Designing a minibinder for Elongin-B

The target is Elongin-B.

Target sequence: IDVFLMIRRHKTTIFMDAKESSTVFELKRIVQGILKWPLVEQQLYKDDQLLDDRKTLGECGFTSQTAWPQAPATVGLGFKADESRDELTTCKS

Starting binder: HREREERERLIRRLRRLAIRYGRGPSERRIRRKLRLYWRFFRRNPDILRALERGEMYLIFVRLPEEEEDEEGARYFFVLLNADEAEEFLNQ

The two are predicted to dock like this:
């Protein structure tokens, strides 16, 4: 059973379909492959709740009944050091 | 009739704006993806306008860790602003 997701951070949105039985960790692997960002720095959210790597998308509340291609469910994407590290990289080498 | 024409017109507009990154999907896979999501773009006309103005980019990608069999490969698309798209395309 497929669920349709928008993984969003700032102005970036990744549109993907995944099995309801897929885990949050597997989503992070996909994000790493697309964006080349380390797994350990990724934080995925549903609403304001941090998602557990070991839970399935279904266990997190993403279902084929609520995550449709025309209105995909939103998964927030955050990086632990994103703002701090980005500032240091830009201003201080 | 009318909705079908609107859908095809929108898919053609989106296809002209779509960018394939690296070993991205075939033309057929891009069109199939666009047919799947066309109502999302219809509901979000500001996105389409941003794409046409070069303020946002629609990029289709193949997951690099997937097998080489094109039929088995997983394909995704990403919406990015111009700055993020430049960074993405240069990696």
């Amino acid at each position: 059973i497929d669920v349709f997701l928008m993984i969003r951070r700032h102005k970036t949105t990744i549109f993907m379909d995944a099995k309801e039985s897929s885990t949050v960790f597997e989503l992070k692997r996909i994000v790493q492959g697309i964006l080349k960002w380390p797994l350990v720095e990724q934080q995925l959210y549903k609403d304001d709740q941090l998602l557990d790597d070991r839970k399935t998308l279904g266990e997190c509340g993403f279902t084929s009944q609520t995550a449709w291609p025309q209105a995909p469910a939103t998964v927030g994407l955050g990086f632990k050091a994103d703002e701090s590290r980005d500032e240091l990289t830009t201003c201080k080498s | 009739h009318r909705e079908r024409e609107e859908r095809e017109r929108l898919i053609r507009r989106l296809r002209r704006l779509a960018i394939r990154y690296g070993r991205g999907p075939s033309e057929r896979r891009i069109r199939r993806k666009l047919r799947l999501y066309w109502r999302f773009f219809r509901r979000n006309p500001d996105i389409l306008r941003a794409l046409e103005r070069g303020e946002m980019y629609l990029i289709f990608v193949r997951l690099p860790e997937e097998e080489e069999d094109e039929e088995g490969a997983r394909y995704f698309f990403v919406l990015l602003n111009a700055d993020e798209a430049e960074e993405f395309l240069n990696q």

Every structure and binding outcome here is a prediction, with no experimental measurement behind it.

Problem: Binder K33 forms a salt bridge with target D17, and binder R43 hydrogen-bonds to the backbone of target Q70. What do the swaps K33E and R43K do?

Solution: The variant scores far below the starting binder, which remains the parent sequence. E33 has no lasting contact, and K43 only grazes Q70. Placing an acid near D17 probably turns attraction into repulsion.

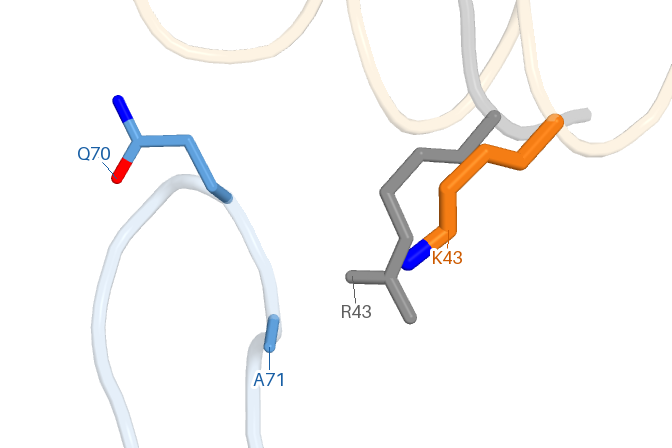
R43K near target Q70 and A71, with the old side chain gray, the new one orange and target residues blue. In every panel, a dashed line is a polar contact in that particular model; the text goes by what most predictions agree on, which may be fewer bonds.

Problem: On the binder's third strand, F77 packs against target F15 and pairs with its backbone, while V78 touches target I14. How do F77L and V78W fare?

Solution: Predicted affinity is lower. L77 keeps its contacts and W78 adds target I34 and L35, but binder V61 loses I34. Tryptophan may crowd its neighbors.

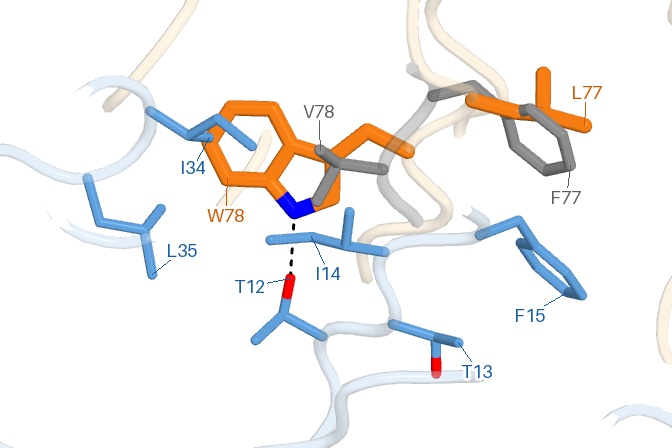
F77L and V78W beside target I14, F15, I34 and L35.

Problem: Binder F40 lies against target M6, F15, Q70 and P72, while binder E84 touches target K11 and hydrogen-bonds to T12. What follows from F40R and E84Y?

Solution: A much weaker binder is expected. R40 retains only M6, and Y84 only K11. A charge likely suits F40's greasy patch poorly, and the lost hydrogen bonds may add to the cost.

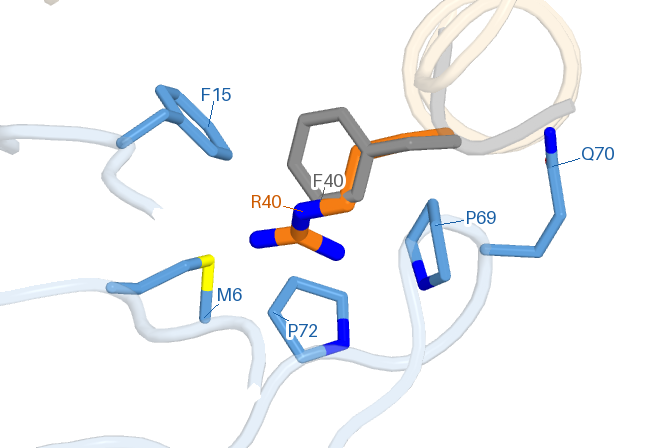
F40R with target M6, F15, Q70 and P72.

Problem: Binder Y37 contacts target F4, F15 and P69, and binder R74 hydrogen-bonds to target D17's backbone. What about Y37I with R74W?

Solution: Predicted affinity is about the same, and the parent sequence stays. I37 keeps only F15, while W74 meets target M16, A18, L27 and I30. The loss and gain may cancel.

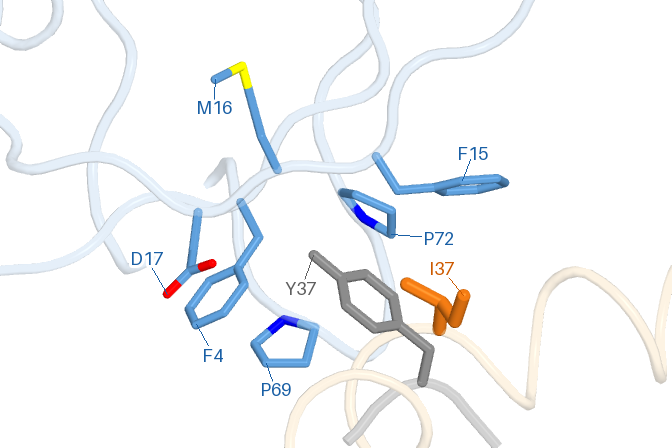
Y37I facing target F4, F15 and P69.

Problem: This round pairs F40Y, at the target patch around M6 and F15, with E84I, at the hydrogen bonds to target T12. Where does it land?

Solution: It scores below the parent sequence. Y40 keeps the same partners, but I84 merely brushes T12. Isoleucine's side chain cannot hydrogen-bond, a plausible source of the drop.

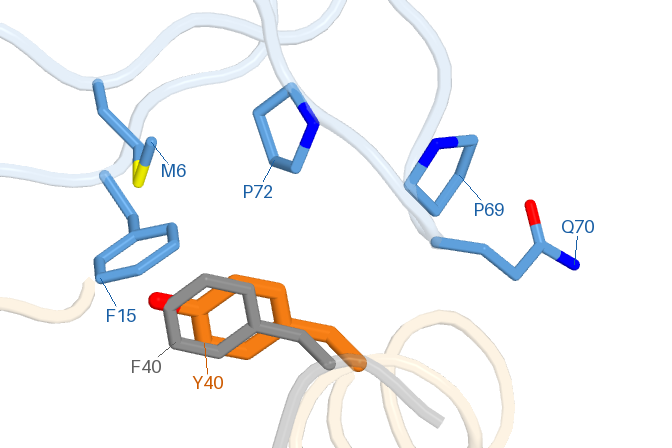
F40Y beside target M6, F15, Q70 and P72.

Problem: Binder Y37, in the second helix, rests on target F4, F15 and P69, and binder N81 touches target K11. What happens with Y37W and N81P?

Solution: Predicted affinity is higher, and this becomes the parent sequence. W37 covers target F4, F15, M16 and P72, while P81 keeps K11. The larger ring may fill this hydrophobic surface better, though proline could also help by stiffening the chain.

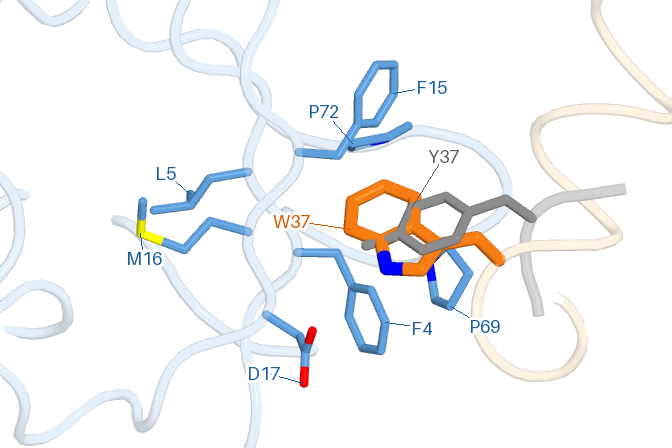
Y37W among target F4, F15, M16 and P72.

Problem: Binder K33 pairs with target D17, and binder W37 spans target F4, F15, M16 and P72. How do K33M and W37Y compare?

Solution: They score below the parent sequence. Uncharged M33 loses the salt bridge, and Y37 holds only F4. Both losses probably matter.

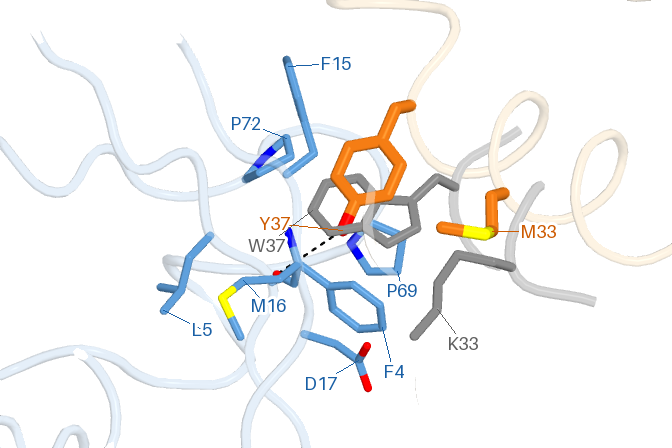
K33M and W37Y near target F4, F15 and D17.

Problem: In a binder loop, L63 touches target I30, G33 and I34, and E65 forms a salt bridge with target K36. What do L63Q and E65D bring?

Solution: The result is expected to be a weaker binder. Q63 keeps only I30, and D65 pairs with target R29 instead. Polar glutamine seems less suited to this nonpolar helix face.

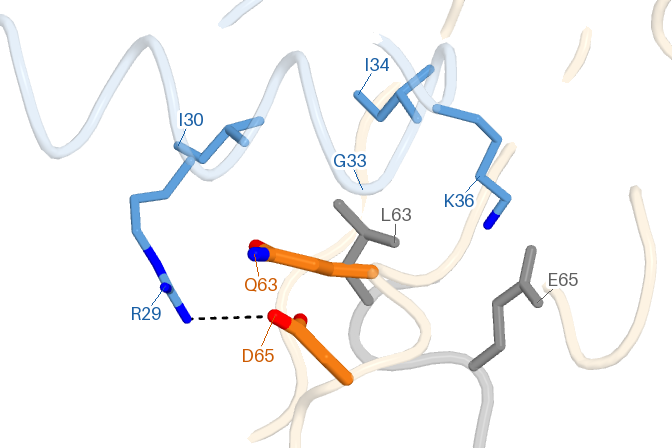
L63Q and E65D along target R29, I30, I34 and K36.

Problem: Binder W37 covers the patch around target F4 and F15, whereas binder E87 has no stable partner on the target. What comes of W37Y with E87A?

Solution: Predicted affinity is lower. Y37 touches target F4, F15 and P69 but misses M16 and P72. A87 also stays off the target, so the smaller ring is the likelier cause.

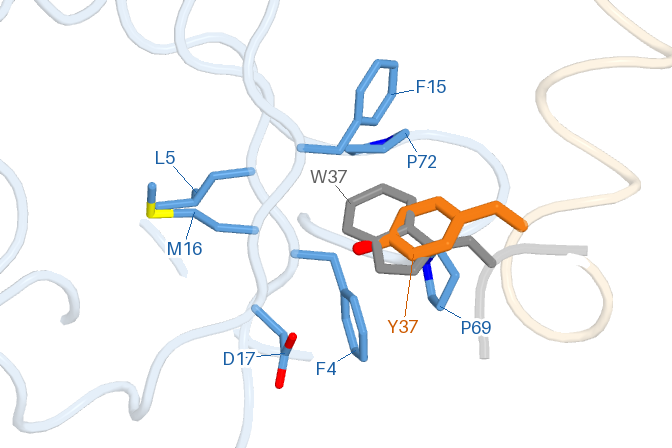
W37Y with target F4, F15, M16 and P69.

Problem: Binder R74 only grazes target D17 and I30. What if R74K accompanies W37Y at the target's F4 and F15 patch?

Solution: This pair scores below the parent sequence. K74 makes no lasting contact, and Y37 reaches target F4, F15, P69 and P72 but not M16. Every return to tyrosine loses M16, suggesting that tryptophan's reach matters.

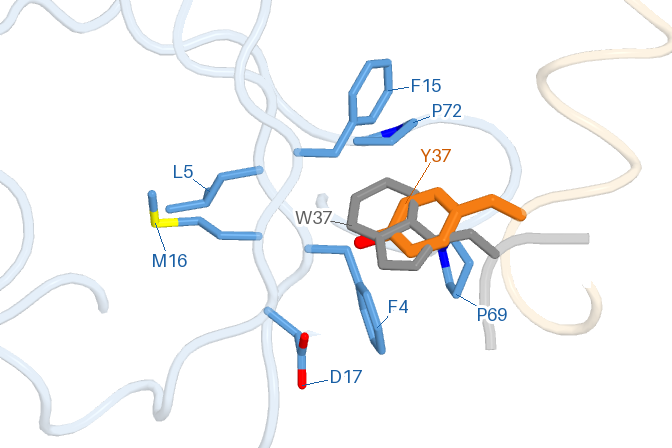
W37Y beside target F15, M16, P69 and P72.

Problem: Binder F76 sits against target M16, I30 and I34, and binder P81 against target K11. How do F76L and P81Y fare?

Solution: Weaker binding is predicted. L76 touches target I14 and I34, and Y81 keeps K11. Either the altered packing or the loss of proline's rigidity could be responsible.

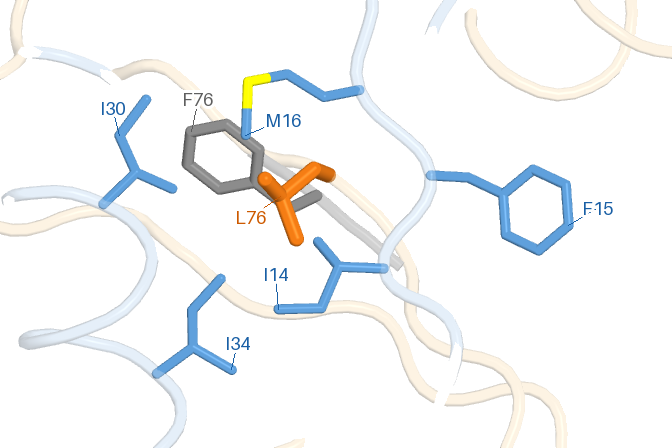
F76L among target I14, M16, I30 and I34.

Problem: Binder W37 contacts target F4, F15, M16 and P72, while binder E65 pairs with target K36. What do W37R and E65G do?

Solution: Predicted affinity is lower. R37 keeps F4 and F15 and hydrogen-bonds to M16's backbone, while G65 loses the salt bridge. The new bond apparently cannot repay the lost ring and charge pair.

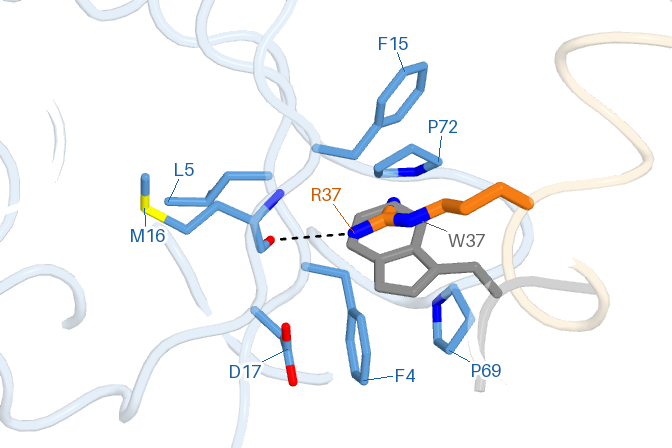
W37R near target F4, F15 and M16.

Problem: Binder L79 pairs with target T13's backbone and touches F15, and binder F88 rests on target I34. What about L79F with F88M?

Solution: The variant scores about level with the parent sequence and is not kept. F79 preserves the contacts, while M88 just skims I34. Backbone pairing may matter more at binder position 79 than side-chain size.

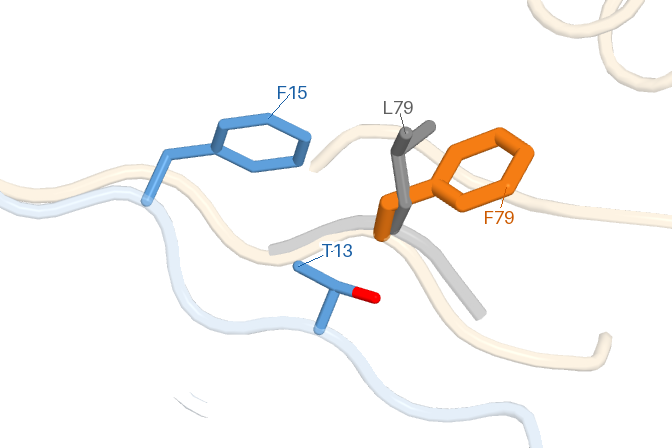
L79F beside target T13 and F15.

Problem: Binder F77 lies along target F15, and binder E84 hydrogen-bonds to target T12. Where do F77H and E84Q lead?

Solution: They are expected to give a weaker binder. Both positions keep their contacts, which therefore explain little, although binder E65 loses its salt bridge to target K36.

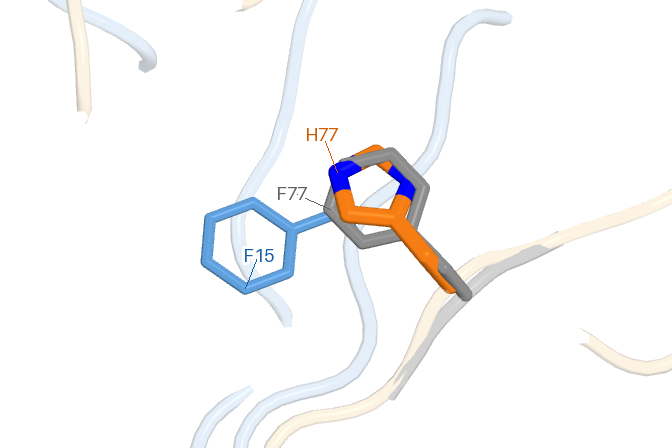
F77H next to target F15.

Problem: Binder L36 touches target F4, and binder P81 touches target K11. What follows from L36I and P81R?

Solution: Predicted affinity is far lower. I36 still meets F4, but R81 hardly reaches K11. Repulsion between positive charges, or branched isoleucine straining the helix, may contribute, though the contacts leave the size of the drop unexplained.

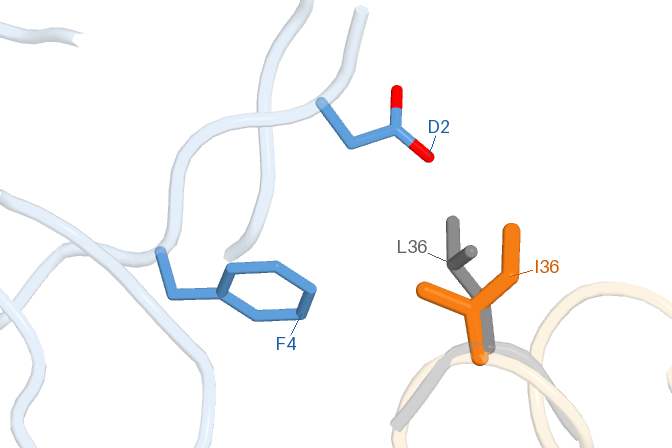
L36I near target D2 and F4, with the old binder overlaid on the new pose.

Problem: Binder F76 contacts target M16, I30 and I34, and binder L80 rests on target T12. What happens with F76A and L80M?

Solution: The variant scores above the parent sequence and replaces it. A76 only brushes the target, and M80 keeps T12. Binder W37 gains target P69, and binder E67 settles against target I30 despite the like charge of target E26 nearby. Removing bulk may let the binder sit better, but neither swap is tested alone.

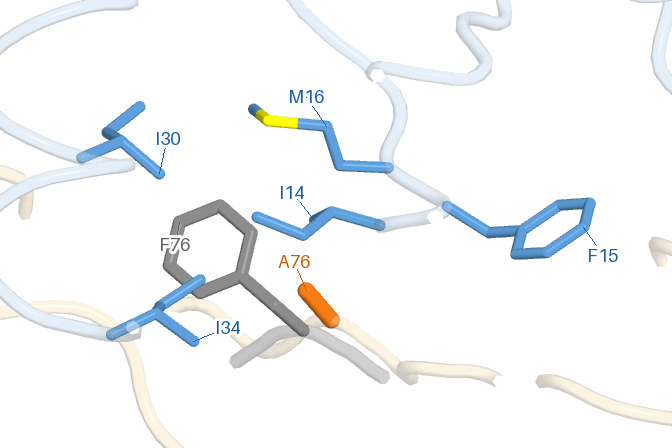
F76A with target I14, M16, I30 and I34.

Problem: Binder A76 lightly touches target I14, F15, M16 and I34, and the binder's terminal Q91 grazes target K36. How do A76W and Q91S compare?

Solution: Predicted affinity is lower. W76 meets target M16, I30 and I34, but binder W37, L63 and E67 lose target P69, I34 and I30, respectively. A large ring here may gain contacts at other residues' expense.

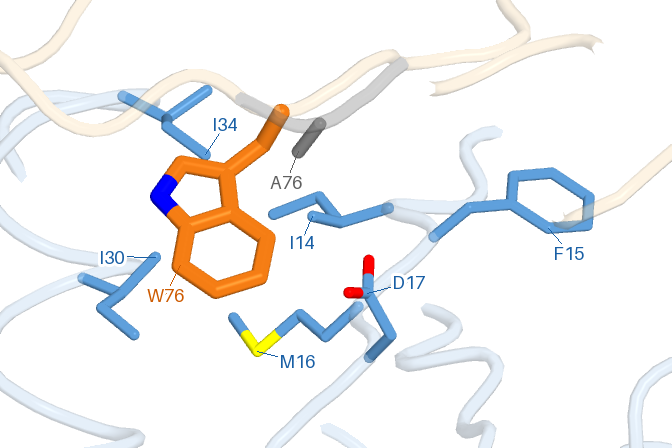
A76W beside target M16, I30 and I34.

Problem: Binder F40 covers target M6, F15 and P72, and binder F77 also leans on F15. What do F40L and F77R bring?

Solution: They score far below the parent sequence. L40 trades M6 for target Q70, while R77 keeps its contacts and adds a hydrogen bond to F15's backbone. Losing aromatic rings and placing a charge beside F15 probably outweighs that bond.

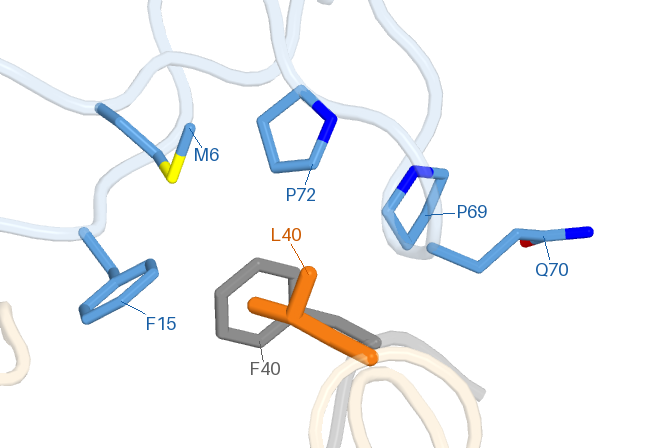
F40L among target M6, F15, Q70 and P72.

The best design carries Y37W, F76A, L80M and N81P, and its predicted affinity is far higher than the starting binder's.

Final binder: HREREERERLIRRLRRLAIRYGRGPSERRIRRKLRLWWRFFRRNPDILRALERGEMYLIFVRLPEEEEDEEGARYAFVLMPADEAEEFLNQ

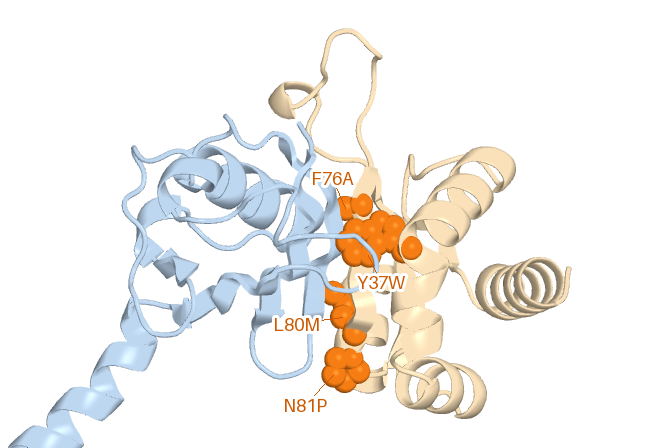
The final complex, with the target pale blue, the binder pale orange and side chains changed from the start as orange spheres.

The predictions favor a binder that pairs its backbone at positions 77 and 79 with target F15 and T13, then surrounds F15 with hydrophobic rings: tryptophan at 37 and phenylalanine at 40 and 77. Binder position 79 appears to accept leucine or phenylalanine. Around this core, they favor lysine at 33 for target D17, leucine at 63 for target I30 and I34, and glutamate at 84 for target T12. Alanine at 76, methionine at 80 and proline at 81 complete the preferred strand.

Because the swaps come in pairs, each preference is an inference. The predictions argue against charges at binder positions 37, 40 and 77, an acid facing target D17, arginine beside target K11, and large rings at binder positions 76 and 78, where added contacts can come with losses elsewhere.